Researcher: The target is a MarR family winged helix-turn-helix transcriptional regulator from uncultured Megasphaera sp.

Target sequence: MDHLQAGHFFGIINRRSQAFITWACQAWNLSYSEYITLMALYQNDGCSQNDLCASLQSDKAMTARNVKLLEEKGFVRREQSGADKRFKYLSLTDQALAVQGKLESILKSWTDCVSRGIDEATLAKALSIMQLVADNAVHSDFALVWPEGREQHEK

Starting nanobody, numbered sequentially: QVQLQESGGGLVMTGGSLRLSCAVSGRTIDGYAMAWFRQAPGKEREFVSGMFPSGDTTYSADSVKDRFTISRDKTKNTVYLQMNSLKPEDTAVYYCAAEFLFLNKRNPKPEDFDYWGQGTQVTVSS

Folding the sequences together gives this model.
Amino acid sequence: MDHLQAGHFFGIINRRSQAFITWACQAWNLSYSEYITLMALYQNDGCSQNDLCASLQSDKAMTARNVKLLEEKGFVRREQSGADKRFKYLSLTDQALAVQGKLESILKSWTDCVSRGIDEATLAKALSIMQLVADNAVHSDFALVWPEGREQHEK
Amino acid sequence: QVQLQESGGGLVMTGGSLRLSCAVSGRTIDGYAMAWFRQAPGKEREFVSGMFPSGDTTYSADSVKDRFTISRDKTKNTVYLQMNSLKPEDTAVYYCAAEFLFLNKRNPKPEDFDYWGQGTQVTVSS
């Protein structure tokens, strides 16, 4: 595998996806990060903030900031469990549910664009391969990947 | 490469209890949504109980929500299904499943899950 080419392709896809979503979501005053967070909540309604953080593979501070912004913008509400006041879960507001279809269509339009000219069977294989790559990245131990880096961080 | 292995199935009388285990190898269970499905003879595989990636939130199908509880032990990298007040209609092969990073709480479908165990038989006799 050409290591430079692979990193280049991942970078292009990420930057172009972020640019498109940022552009498309201006109508709802959503940043890219807020959009991604809200999309995860459409799939995980009723989860805790920790659940959301794990699902997104984001750090806790960034997740908390995005949830707070979504709450302030009226998309998300924090609710307490009736039995455990320490436990809070995230629910989608009527505003969020009302725009769900439109926001999801933004992502669909982008994926249709970048997948153009590729048949469904090939796309399904590509998606499963990308999932395996993402799983390897999520479960990586940086110190085993680049042992020289361990010395840099022990200072 | 996540591998799932169920155990703890068997024959039990109506009203009895059973605890299923799902040992996970290859990866830690962190970051996976975990679920139990079951398949009775002649029926489609159906959702039983699920756990969000952090383990904070669980949910179950209406037919079992007062009787079945999903849990996990991170130190053993194992997921459990505690089944109480068992009924003959709970007779099925039970499957552990894992979905990378997401769980569709509203309508979990078998095709949404990345990894599956081979199943363990649970038989509830009258």

Modeller: All structures and binding effects here are computed rather than measured, and may be mistaken.

Researcher: Is a candidate with F52I, F100E and L101I going to bind the target worse?

Modeller: Yes, far worse by prediction. In the starting binder, F52 in CDR2 rests against target N44, C47 and D51. In CDR3, F100 covers target A134, D135 and V138, while L101 touches Q57. The candidate has no reliable placement. Glutamate beside the target's acidic D135 may be unwelcome, but the three replacements cannot be separated.

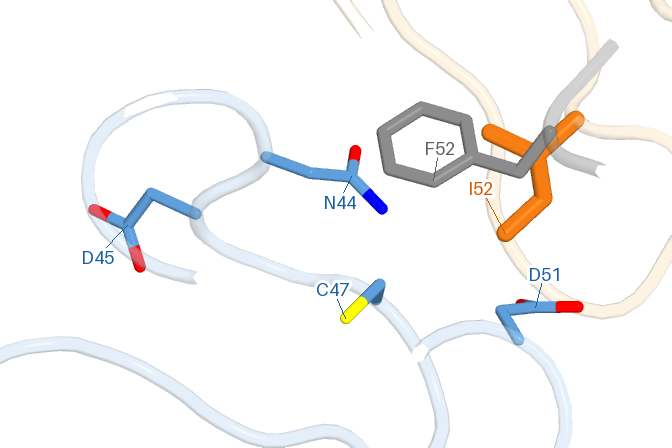
F52I near target N44, C47 and D51, with the old side chain gray, the new one orange and target residues blue. Dashes in these pictures mark polar contacts in a single prediction; the text follows the consensus of the predictions, so the two can differ.

Researcher: Should R27H, G31S and F100V be considered a gain for binding?

Modeller: No, a predicted loss. R27 in CDR1 forms a salt bridge with target D135, which mostly neutral histidine would struggle to keep, and valine offers less surface than F100. G31 has no lasting contact. With the new pose uncertain, these explanations are inferences.

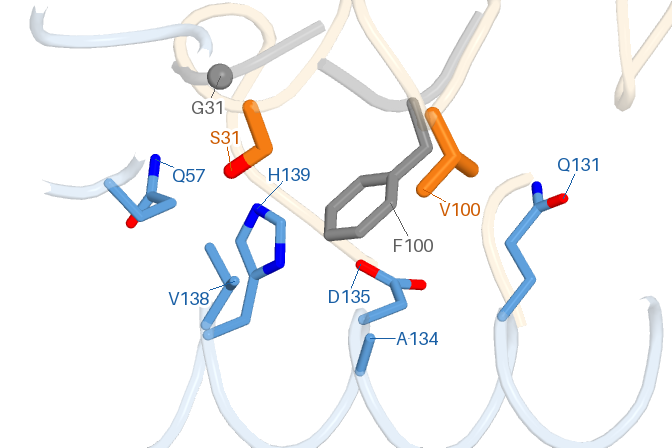
F100V and G31S, laid onto the earlier pose, near target A134, D135 and V138.

Researcher: Do T57M and K105R improve on the working design?

Modeller: No, they are a predicted step backward. The binder's T57 hydrogen-bonds to target D51 and offers a hydroxyl that methionine lacks. K105 only grazes target Q43, D45 and G46. No dependable pose emerges to show what either replacement does.

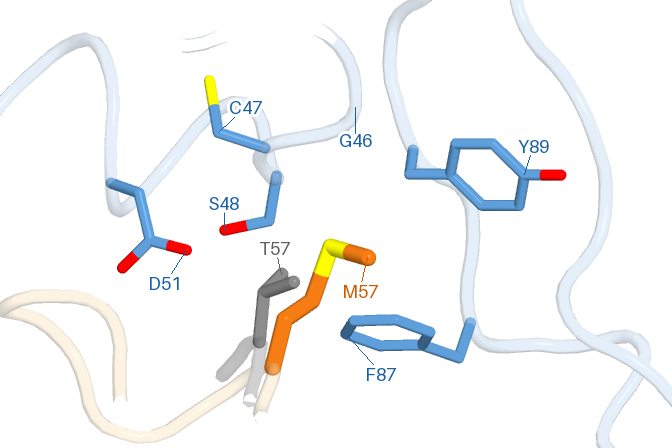
T57M near target C47, S48, D51 and Y89.

Researcher: Any binding benefit from F100S, L101Y and K105Y?

Modeller: None, the combination is a predicted liability. Serine removes the ring lying against target A134 and V138, while two tyrosines add bulk to CDR3. Losing that nonpolar cover could matter, though the candidate's position is unresolved.

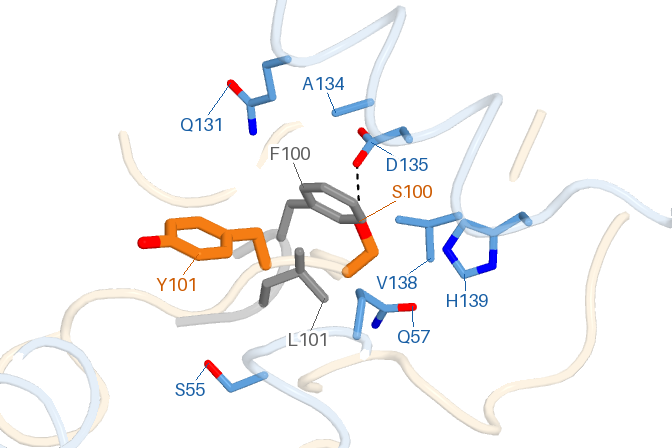
F100S and L101Y near target S55, Q57, A134 and V138.

Researcher: Are Y32W, D56I and L103E a gain or a loss?

Modeller: Seemingly a large loss, as modelled. The binder's Y32 hydrogen-bonds to target D135, and its D56 to target S48 and N50, while L103 only brushes Q43 and N44. Tryptophan lacks the hydroxyl and isoleucine's side chain cannot hydrogen-bond, but no trustworthy pose confirms either as the cause.

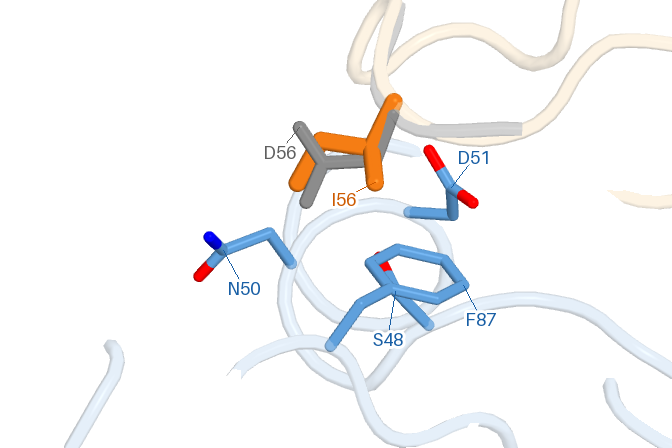
D56I, laid onto the earlier pose, near target S48, N50, D51 and F87.

Researcher: Do D56E and T57M make the binder bind better?

Modeller: No, it is expected to bind worse. Glutamate keeps the charge that bonds with target S48 and N50 but extends it, and methionine again removes the hydroxyl by target D51. The pose is too uncertain to explain more. The starting nanobody remains the working design.

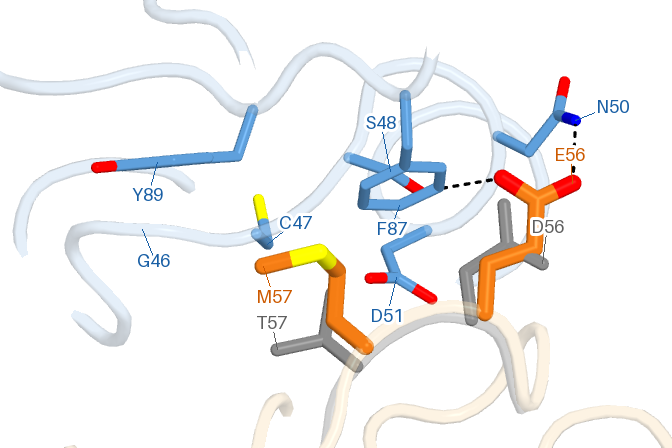
T57M and D56E near target S48, N50, D51 and Y89.

Researcher: Is the candidate with S54G, T57M and L103W going to bind worse?

Modeller: No, it is predicted to bind far better, and all three carry forward. S54 and T57 give up their side-chain bonds to target D51, which now hydrogen-bonds with the binder's backbone at G54, G55 and M57. The methionine lies against target C47, S48 and Y89. Where L103 hardly made contact, W103 bonds through its backbone to target Q43 and N44.

Since T57M also appears in two weaker candidates, its value may depend on its companions. Glycine might let CDR2 settle around target D51, but no replacement is isolated.

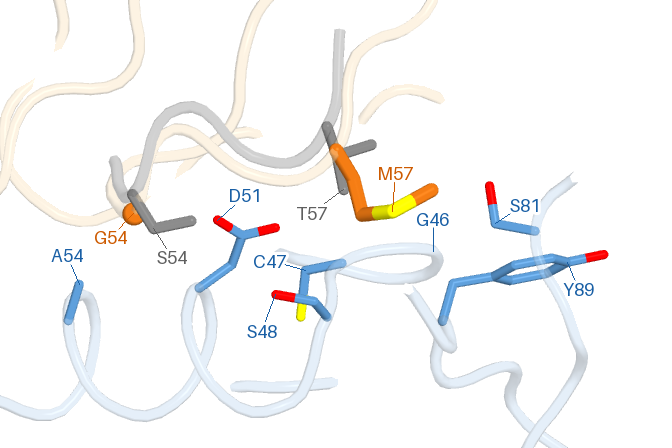
T57M and S54G near target C47, S48, D51 and Y89.

Researcher: Should D56E, K105R and D112T count as a gain?

Modeller: Yes, a predicted gain, and they join the working design. E56 keeps the bonds to target S48 and N50 and also reaches F87. R105 turns a glancing contact into a salt bridge with target D45, and bonds to its backbone too. Position 112 has no steady contact either way. Nearby, F102 gains contact with target A40 and S55, although W103 loses its Q43 bond.

D56E and K105R both appear in earlier losses, so the remodelled loops may be what lets them fit.

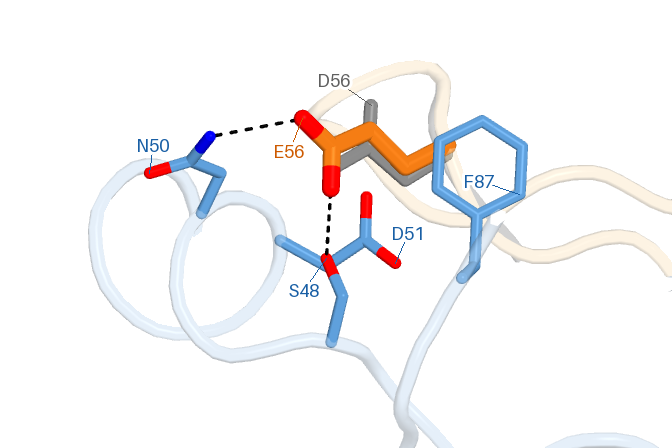
D56E near target S48, N50, D51 and F87.

Researcher: Are P53A and P108V an improvement?

Modeller: Yes, a predicted improvement, and both are kept. Like the proline, A53 in CDR2 only skims target A54 and S55, and position 108 in CDR3 has no steady contact before or after. The contacts do not explain the gain. Removing prolines may relax the loops.

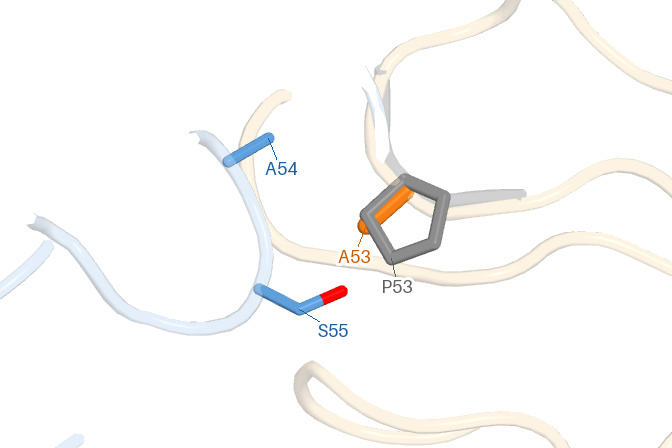
P53A near target A54 and S55.

Researcher: Any benefit from Y32N, W103L and D114N?

Modeller: None, they are a major predicted liability. N32 bonds to target H139 but loses tyrosine's bond to D135 and its ring contact with H139. L103 loses the backbone bond to target N44, suggesting that tryptophan helps position CDR3. N114 preserves the bond to target Q131, so the other two look likelier causes.

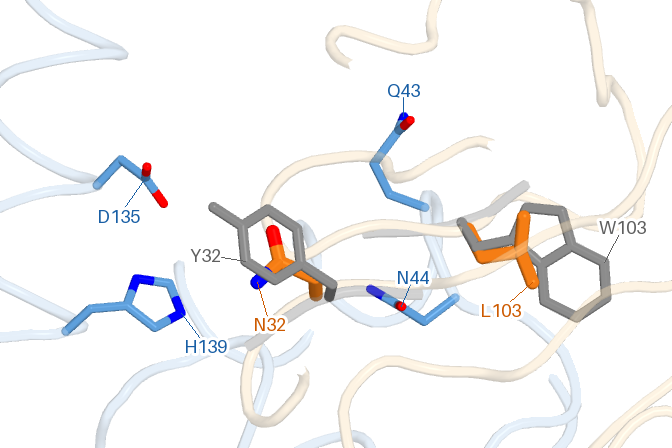
W103L and Y32N near target Q43, N44, D135 and H139.

Researcher: Gain or loss for F52Q, Y59F and Y115R?

Modeller: A large loss, by prediction. Q52 gains a hydrogen bond to target N44 but gives up the ring's contact with G46 and C47. F59 lacks the hydroxyl suited to bonding with the backbone of target G46, and loses contact. Y115 only grazes target D135, and arginine finds no partner. One new polar bond apparently cannot replace the lost fit.

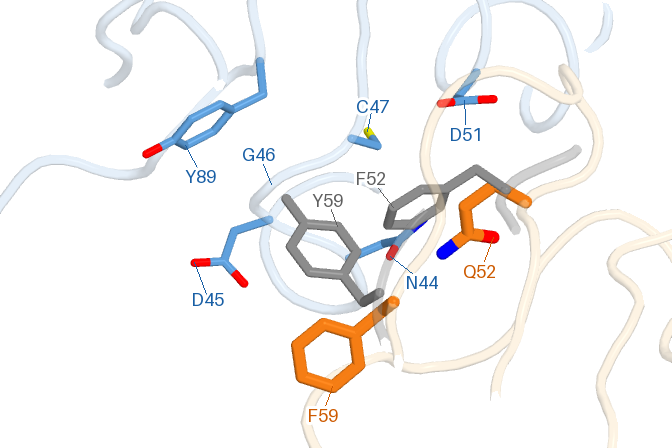
F52Q and Y59F near target N44, G46, C47 and D51.

Researcher: Do F52G, E56D and M57T make it bind better?

Modeller: No, predicted binding drops sharply. G52 abandons nearly all the ring's contacts. D56 retains its hydrogen bonds, and T57 regains one to target D51 but no longer reaches Y89. The binder's Y59 also leaves target G46, and R105 loses its salt bridge. This part of the target seems to need bulky side chains filling it.

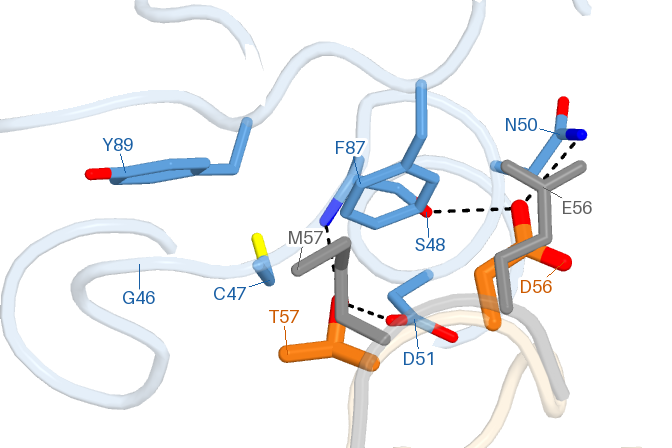
M57T and E56D near target C47, S48, N50, D51 and Y89.

Researcher: Will R27S, L101K and F102Y bind worse?

Modeller: Yes, far worse in the predictions. S27 bonds to target H139 but forfeits the D135 salt bridge and the N136 bond. K101 loses leucine's close contact and backbone bond with target S55. Y102 stays on target A40 and Q43 but also leaves S55. Both CDR1 and CDR3 lose anchors, so the blame may be shared.

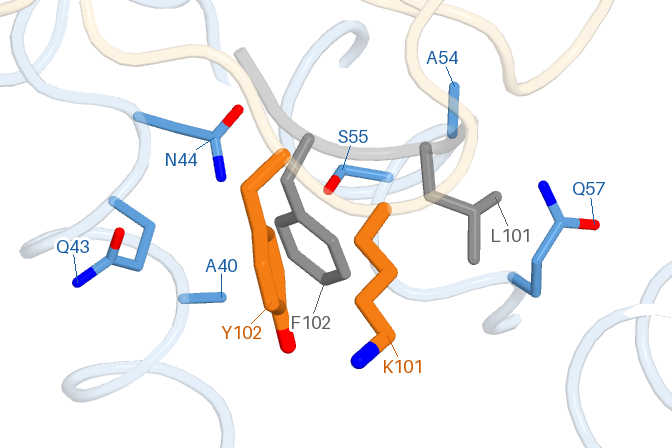
F102Y and L101K near target A40, Q43 and S55.

Researcher: Should G54A with Y59E be considered a gain?

Modeller: No, it is predicted to lose binding. A54 keeps the backbone bond to target D51 and adds contact with N50 and D51, so no clash is evident. E59 loses tyrosine's hold on target G46, and R105 loses its salt bridge to target D45. Those losses seem the likelier explanation.

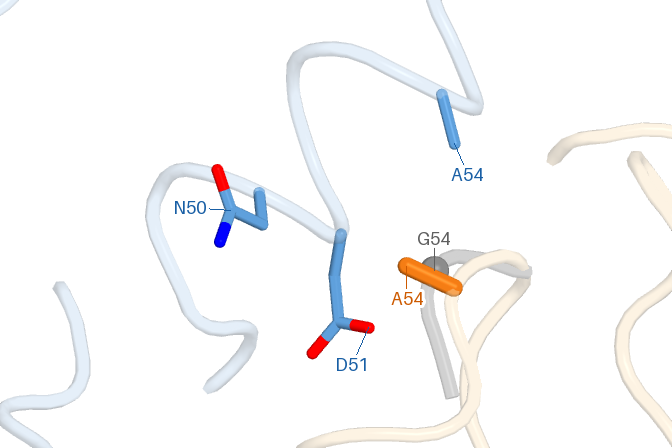
G54A near target N50, D51 and A54.

Researcher: Do R27H, A53K and Y115G improve on the working design?

Modeller: No, they are a large predicted step backward. H27 still hydrogen-bonds to target D135, but without the salt bridge or the N136 bond, and the binder's T28 and D30 lose their backbone bonds to target H139. K53 presses on target A54 while L101 loses its S55 bond. G115 has no steady contact. Arginine may help hold all of CDR1 in place.

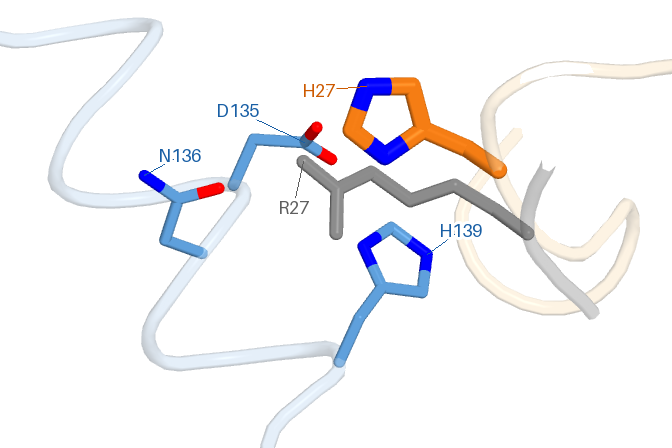
R27H near target D135, N136 and H139.

Researcher: Any benefit from E56M and F102Y?

Modeller: None, a large loss is predicted. M56 keeps the backbone bond to target D51 but loses the hydrogen bonds to S48 and N50 and the contact with F87. Y102 touches the same residues as phenylalanine. That points toward the missing carboxylate, though a cost from tyrosine's hydroxyl is not excluded.

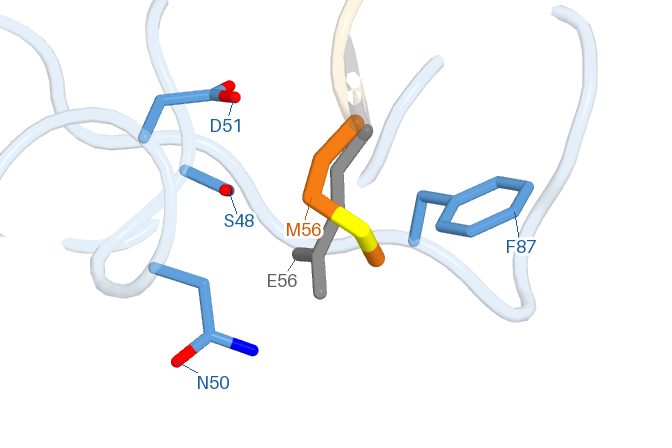
E56M near target S48, N50, D51 and F87.

Researcher: Are G54T, F102E and W103R a gain or a loss?

Modeller: A large predicted loss, with no convincing pose. Branched threonine could crowd the turn where G54 bonds to target D51. The other replacements swap aromatic rings for charges near target A40, Q43 and N44. Any of them could be responsible.

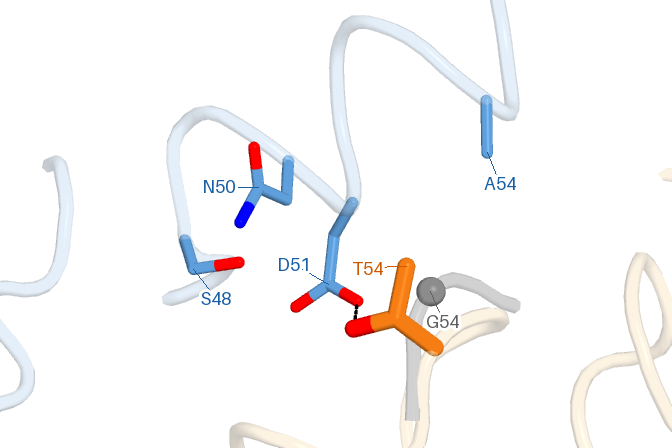
G54T near target S48, N50, D51 and A54.

Researcher: Which design is best overall?

Modeller: The one carrying P53A, S54G, D56E, T57M, L103W, K105R, P108V and D112T. It is predicted to bind far better than the start, with a confidently modelled interface.

Its sequence: QVQLQESGGGLVMTGGSLRLSCAVSGRTIDGYAMAWFRQAPGKEREFVSGMFAGGEMTYSADSVKDRFTISRDKTKNTVYLQMNSLKPEDTAVYYCAAEFLFWNRRNVKPETFDYWGQGTQVTVSS

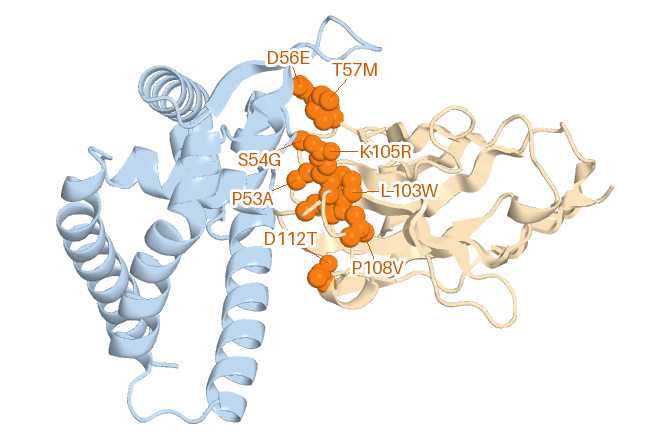
The final complex, with the target pale blue, the binder pale orange and side chains that differ from the start as orange spheres.

Researcher: What does this target want from a binder?

Modeller: At the target helix bearing D135 and H139, the predictions favor a long positive side chain at binder position 27, tyrosine at 32 and phenylalanine at 100, with D114 bonding to nearby Q131.

Around target G46 to D51, they favor an aromatic ring at binder position 52, small residues at 53 and 54, and a backbone able to bond with D51. Glutamate at 56 serves target S48 and N50, methionine at 57 reaches Y89, and tyrosine at 59 holds G46.

In CDR3, they favor hydrophobic L101, F102 and W103 near target S55, A40 and N44, with R105 and R106 pairing with target D45.

They disfavor stripping those rings, putting charges in the hydrophobic positions, or losing the charge at 27 or 56. These preferences come from combined replacements, and several hold only alongside the right neighbors.